Interviewer: The target is the bacterial copper chaperone CopZ: MERVELAVKGMHCENCVASVTQALKAINGVKLARVSLENEQADVTYDPSKTSLQALKDAVEAAGYQVAS

The starting minibinder is: SARMEERRRLLRIMRLAVINMGTVARLYRRAVREHRRAIREGESPGEVARRLQSVKDFAANYQRIENAYAIARAKLLAL

Predicted structure:
Amino acid sequence: MERVELAVKGMHCENCVASVTQALKAINGVKLARVSLENEQADVTYDPSKTSLQALKDAVEAAGYQVAS
Amino acid sequence: SARMEERRRLLRIMRLAVINMGTVARLYRRAVREHRRAIREGESPGEVARRLQSVKDFAANYQRIENAYAIARAKLLAL
Repeated sequence: MERVELAVKGMHCENCVASVTQALKAINGVKLARVSLENEQADVTYDPSKTSLQALKDAVEAAGYQVAS
Repeated sequence: SARMEERRRLLRIMRLAVINMGTVARLYRRAVREHRRAIREGESPGEVARRLQSVKDFAANYQRIENAYAIARAKLLAL
């Protein structure tokens, strides 16, 4: 298991947080996704044999938000 | 190659966006049902307004995902 914090730009409401949370949880290999509106970040625990950091970033982009570097 | 990797990434984004549109559409429909129930059951004006805001938020989220799909598609076509 690996853990990453993604900086997620553009979340402005709790329903935005729900959308990002569901998008990350739908990725095979994601064990935990804790999304914080206040901190503008997603804290993700995942299985690196099933998914990758880039796939998690792509999931956030596919939900309509940007991952900051 | 770098171009082939970018193509794979953009296709992944598009596939995930379609899945996310389905998820948010379900959340949107639930929010609409809850808003209608709140009106029917005489919940306070503040409660009804909060439920309407959730409907609007999920509609905006759906539009955001559509835009993400369109951007990824435009980038893919430009490769």

Designer: Every structure and binding outcome here is a computer prediction, not a measurement.

Interviewer: What happens with binder Asp57 to Phe, in helix 2?

Designer: It is predicted to be strongly deleterious. Asp57 rests against target Cys13 and Asn15 and hydrogen bonds to the latter. Phe cannot make that bond, and the candidate has no reliable placement on the target.

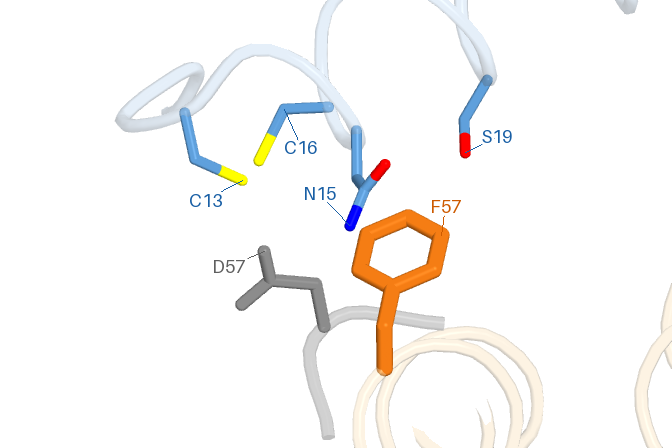
Binder Asp57 to Phe, old side chain gray and new orange, with target Cys13, Asn15, Cys16 and Ser19 in blue. Here and below, any dashes link polar atoms that lie close in one sampled model; only those that persist from model to model count as bonds in the text.

Interviewer: And Asp57 to Trp?

Designer: This is also predicted to be very damaging, with no dependable bound structure. Both rings may be too bulky for a spot where a small carboxylate meets target Asn15.

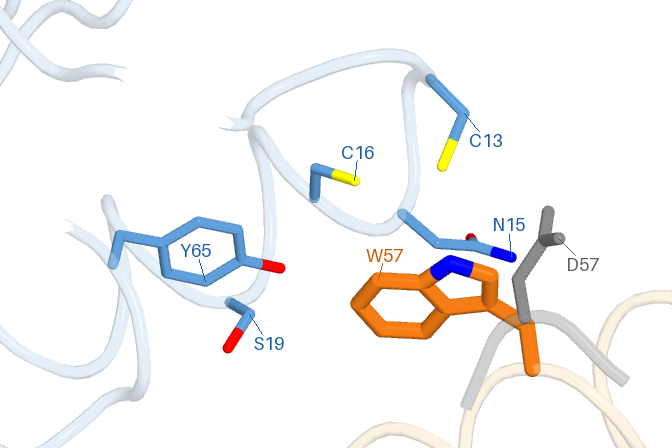
Binder Asp57 to Trp, with target Cys13, Asn15 and Tyr65.

Interviewer: What about Arg64 to His, further along helix 2?

Designer: The replacement is predicted to be deleterious. His keeps Arg's contacts with target Gly64 and Tyr65, so the cost may lie elsewhere: the binder loses packing against target Ile27 and Gln22, and its Asp57 no longer hydrogen bonds to target Asn15.

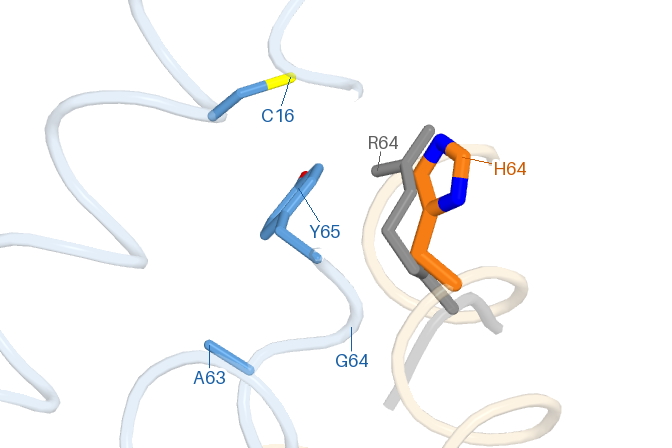
Binder Arg64 to His, with target Gly64 and Tyr65.

Interviewer: How does Leu16 to Phe fare, in helix 1?

Designer: It is predicted to be beneficial and gives the best design so far. Leu touches target Ile27 and Ala59; Phe keeps both and reaches target Asp58, probably covering this largely nonpolar patch more fully. Binder Ala68 also settles against target Ala62.

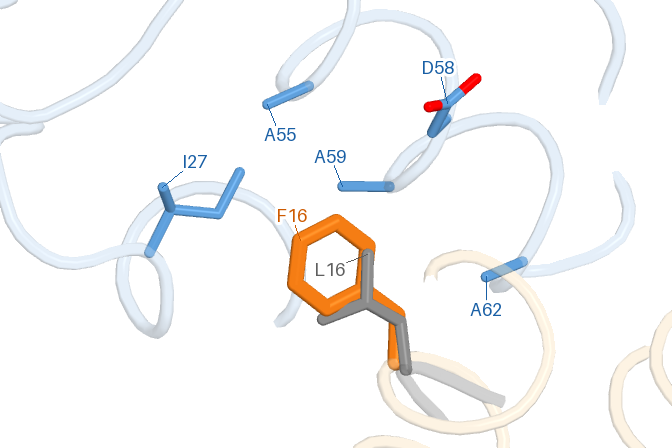
Binder Leu16 to Phe, with target Ile27, Asp58 and Ala59.

Interviewer: With Phe16 in place, what about Ile13 to Phe, a turn away?

Designer: That is predicted to be severely damaging. Ile13 fits against the target helix around Asp58 and Ala62. A ring may not fit there, though the modelled complex is too uncertain to show it.

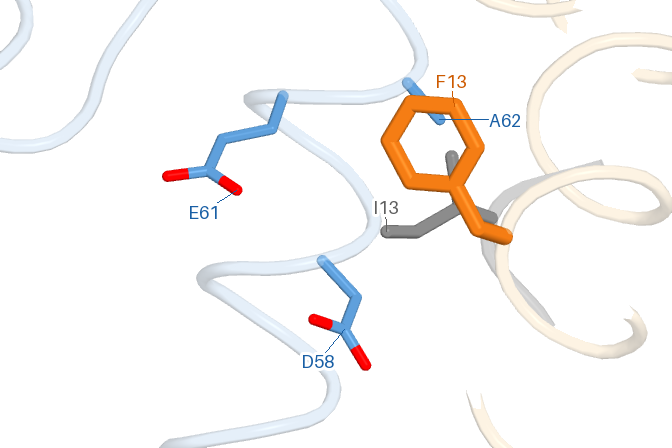
Binder Ile13 to Phe, with target Asp58, Glu61 and Ala62.

Interviewer: And Asn61 to Gln, in helix 2?

Designer: This one is predicted to be advantageous and is kept. Asn hydrogen bonds to the target's Asn15 backbone, Ser19 and Tyr65, whereas the longer Gln simply lies against Ser19. These contacts do not explain the gain.

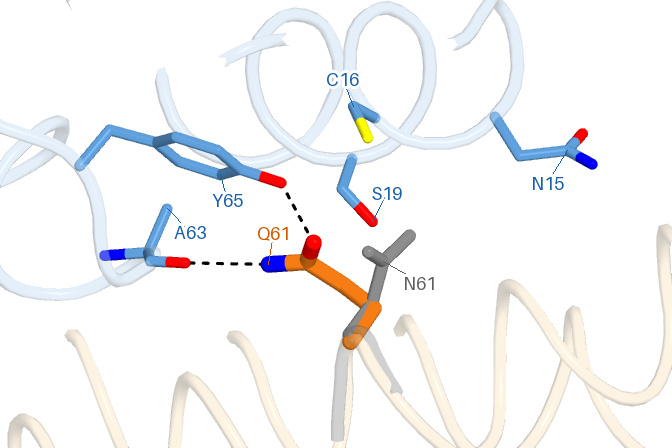
Binder Asn61 to Gln, with target Asn15, Ser19 and Tyr65.

Interviewer: What about Leu27 to Met in helix 1, together with Arg64 to Lys?

Designer: The pair is predicted to be beneficial, and both join the best design so far. Leu27 has no stable target contact, while flexible Met reaches target Ala18 and Gln22. Lys64 stays against target Tyr65 but gives up Arg's packing and backbone hydrogen bond with target Gly64. Neither replacement can be credited alone.

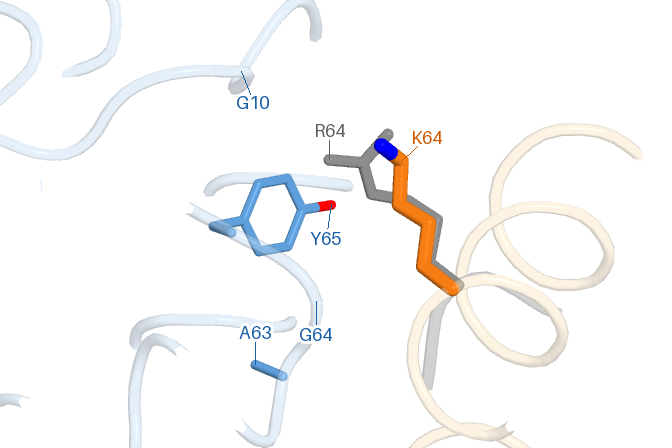
Binder Arg64 to Lys, with target Gly64 and Tyr65.

Interviewer: How about Ala68 to Gly, in helix 2?

Designer: It is predicted to be highly deleterious. The methyl group touching target Ala62 disappears, and binder Asn20 loses its hydrogen bond to that residue's backbone. Gly may also loosen the helix.

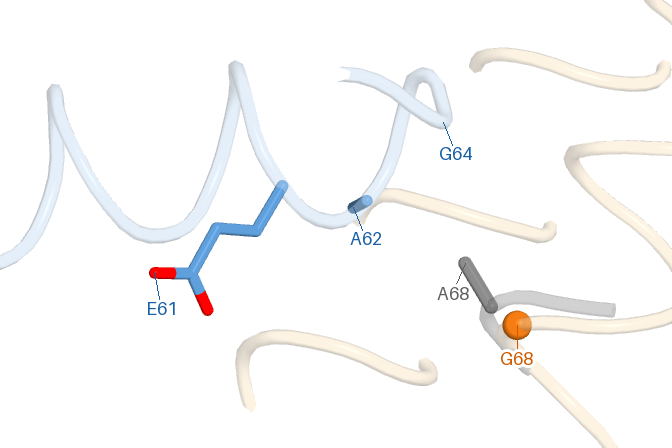
Binder Ala68 to Gly, with target Glu61, Ala62 and Gly64.

Interviewer: And Phe16 to Trp with Ala17 to Leu, in helix 1?

Designer: Together they are predicted to be very damaging. Phe16 covers target Ile27, Asp58 and Ala59, and Ala17 just grazes target Ala62. Enlarging both leaves no trustworthy bound arrangement, perhaps through crowding.

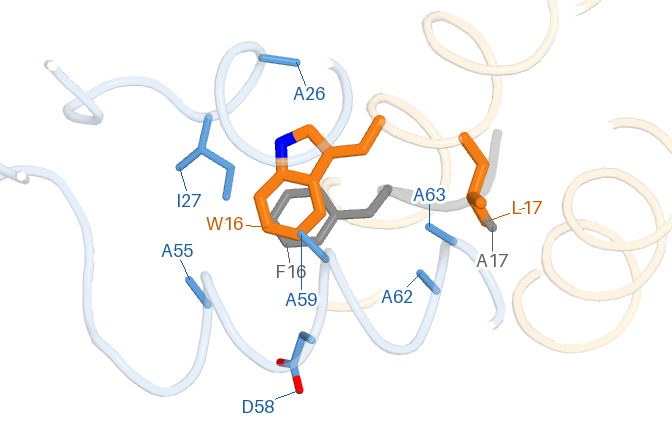
Binder Phe16 to Trp and Ala17 to Leu, with target Ile27, Asp58, Ala59 and Ala62.

Interviewer: What does Gln61 to His do?

Designer: The change is predicted to be deleterious. In the best design so far, Gln61 hydrogen bonds to target Ser19 and the Asn15 backbone. His keeps the Ser19 bond and touches target Tyr65, but its backbone partner becomes target Ala63. A flexible amide may suit this site better than a rigid ring.

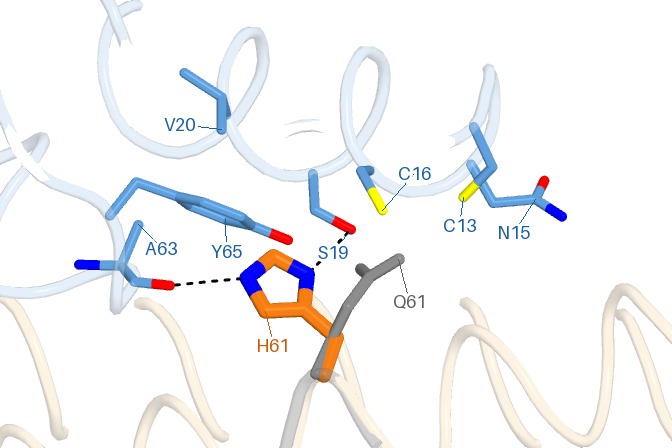
Binder Gln61 to His, with target Asn15, Ser19, Ala63 and Tyr65.

Interviewer: What about Arg12 to Ile in helix 1, plus Asp57 to Gln?

Designer: That combination is predicted to be strongly damaging. Arg12 touches target Ala55 and forms a salt bridge with target Asp58, which Ile cannot do, while Gln alters a hydrogen-bond partner of target Asn15. The candidate cannot be placed reliably, and either replacement could be responsible.

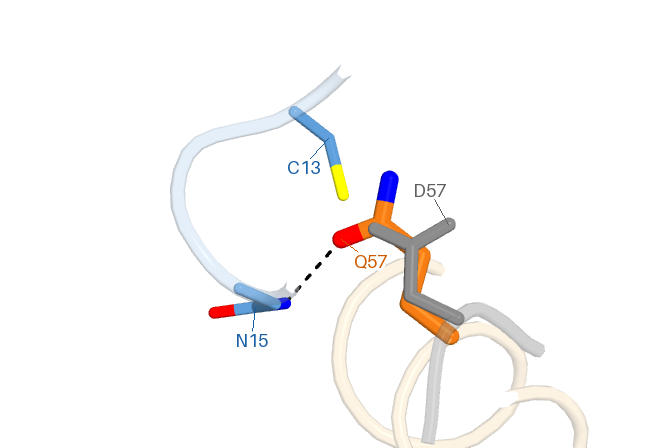
Binder Asp57 to Gln, with target Cys13 and Asn15.

Interviewer: And Phe58 to Asn, in helix 2?

Designer: It is predicted to be deleterious. Phe lies against target Asn15, which the smaller Asn hardly reaches, so lost coverage is a plausible cause. The hydrogen bonds from binder Ser54 and Asn20 to the target also go.

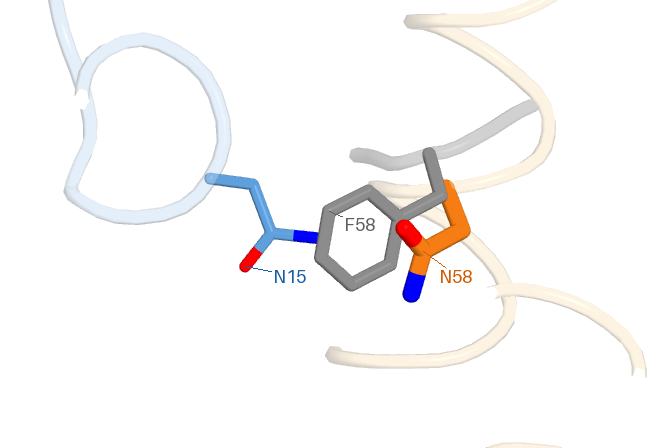
Binder Phe58 to Asn, with target Asn15.

Interviewer: How does Phe16 to Trp fare alone?

Designer: By itself it is predicted to be severely deleterious. Trp keeps Phe's contacts and adds target Ala55, but binder Asn20 loses its bond to target Ala62, and binder Gln61 shifts partners. Phe seems to be the size that fits, with Trp perhaps displacing the wider interface.

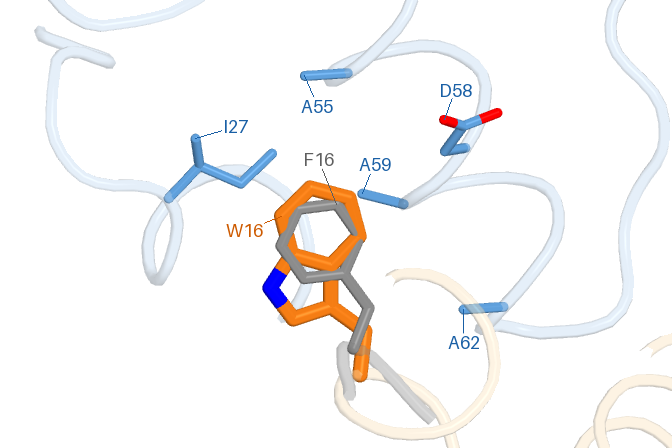
Binder Phe16 to Trp, with target Ile27, Ala55, Asp58 and Ala59.

Interviewer: What about Phe58 to Lys?

Designer: This is predicted to be highly damaging. Lys trades packing against target Asn15 for a hydrogen bond, while the binder loses packing at target Ile27 and Gln22 and its bond to the Ala62 backbone. As with Asn, a polar group appears to be a poor substitute for the ring.

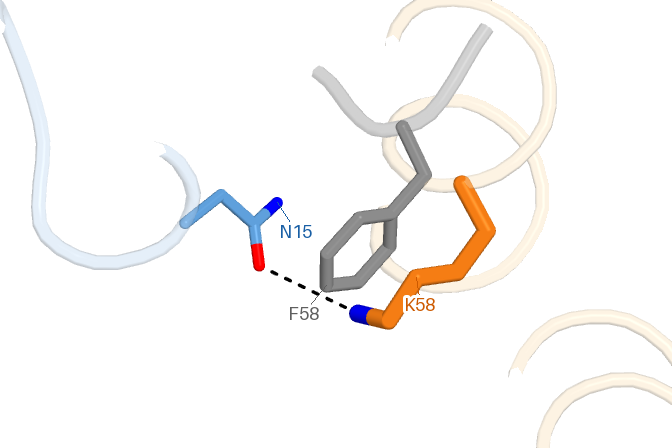
Binder Phe58 to Lys, with target Asn15.

Interviewer: And Val24 to Tyr, in helix 1?

Designer: A strongly deleterious effect is predicted. Val only brushes target Ser19, whereas Tyr hydrogen bonds to target Ser19 and Gln22. However, binder Phe16 leaves target Ile27, and binder Asn20 loses target Ala23 and Ala62. The large ring may wedge those contacts apart.

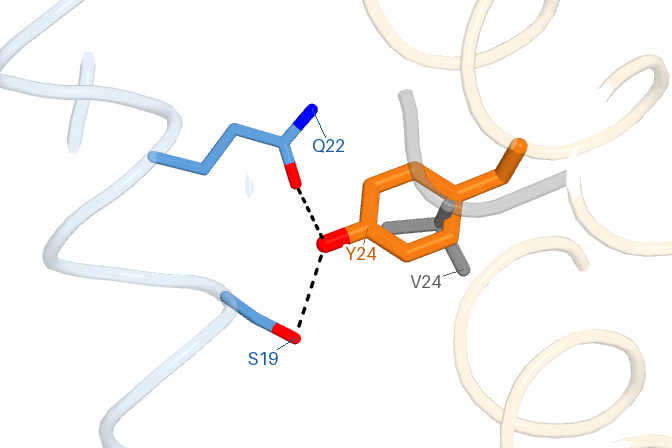
Binder Val24 to Tyr, with target Ser19 and Gln22.

Interviewer: What happens with Arg9 to Leu, early in helix 1?

Designer: It is predicted to be very damaging. Arg9 forms salt bridges with target Asp58 and Glu61. With Leu, no convincing complex emerges, probably because that acidic patch loses a positive partner.

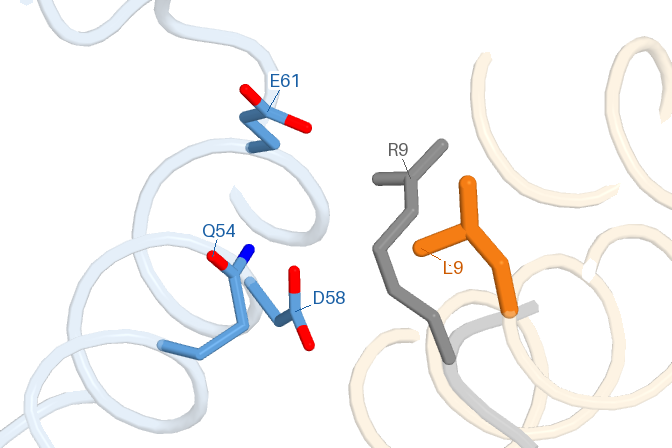
Binder Arg9 to Leu, with target Gln54, Asp58 and Glu61.

Interviewer: How about Lys64 to Ala?

Designer: That replacement is predicted to be deleterious. The long Lys side chain lies against target Tyr65, while Ala merely skims target Gly64, apparently too short to reach the ring.

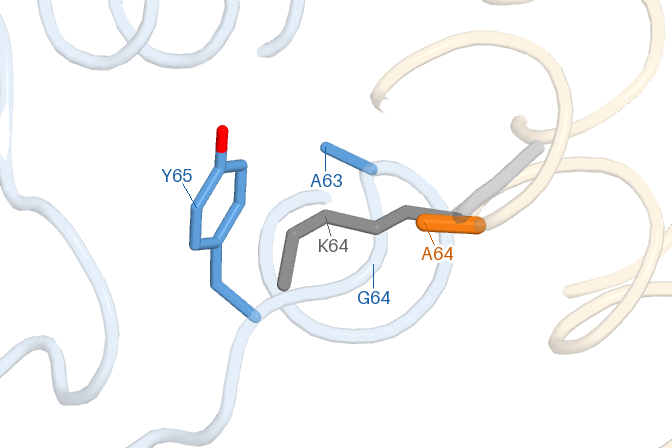
Binder Lys64 to Ala, with target Ala63, Gly64 and Tyr65.

Interviewer: And Ser54 to Phe with Gln61 to Glu, both in helix 2?

Designer: The pair is predicted to be neutral and is not carried forward. Phe54 swaps Ser's hydrogen bond to target Asn15 for packing. Glu61 drops Gln's hydrogen bonds but touches target Cys16, Ser19 and Tyr65, and both it and binder Lys64 hydrogen bond to that Tyr. Gains and losses may cancel.

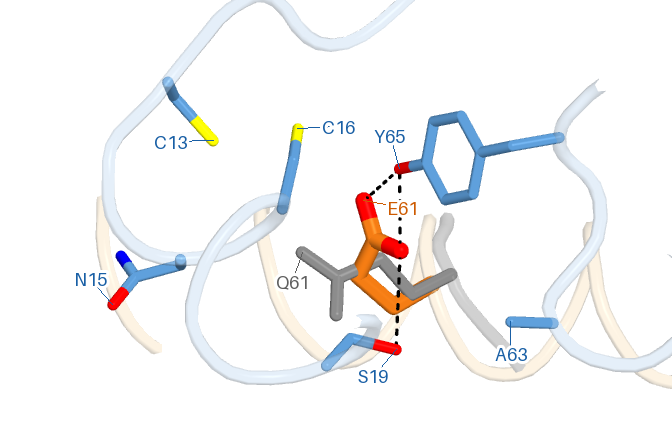
Binder Gln61 to Glu, with target Cys16, Ser19 and Tyr65.

Interviewer: Which design is best overall?

Designer: The one carrying Leu16 to Phe, Leu27 to Met, Asn61 to Gln and Arg64 to Lys. It has a confidently modelled interface and is predicted to bind far better than the start: SARMEERRRLLRIMRFAVINMGTVARMYRRAVREHRRAIREGESPGEVARRLQSVKDFAAQYQKIENAYAIARAKLLAL

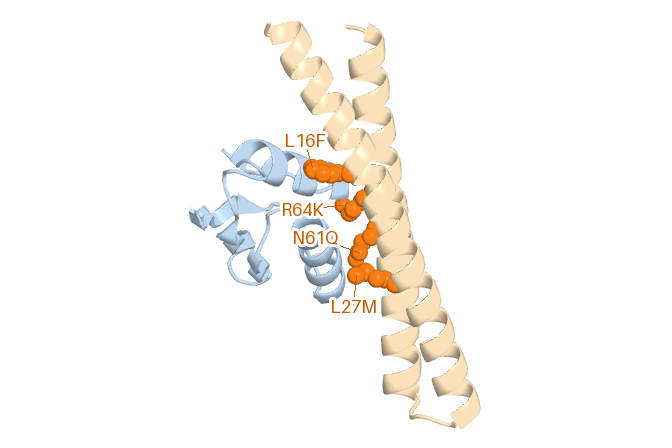
The final complex, target pale blue and binder pale orange, with side chains that differ from the start as orange spheres.

Interviewer: What does this target want from a binder?

Designer: On helix 1, the predictions favor positive charge facing target Asp58 and Glu61, from Arg9 and probably Arg12. They favor Ile at 13 and Phe at 16, over both Leu and Trp at the latter. Binder Asn20's hydrogen bond to the target Ala62 backbone looks worth preserving, since several poorer candidates lose it.

On helix 2, they favor Asp57 and Phe58 around target Asn15, a flexible polar Gln61 near target Ser19, a long side chain at 64 against target Tyr65, and Ala68 against target Ala62. Met27 and Lys64 are supported as a pair.

They disfavor aromatic rings at binder positions 13, 24 and 57, Asn or Lys at 58, and Gly at 68. A new contact is not expected to help if it comes at the cost of the fit elsewhere.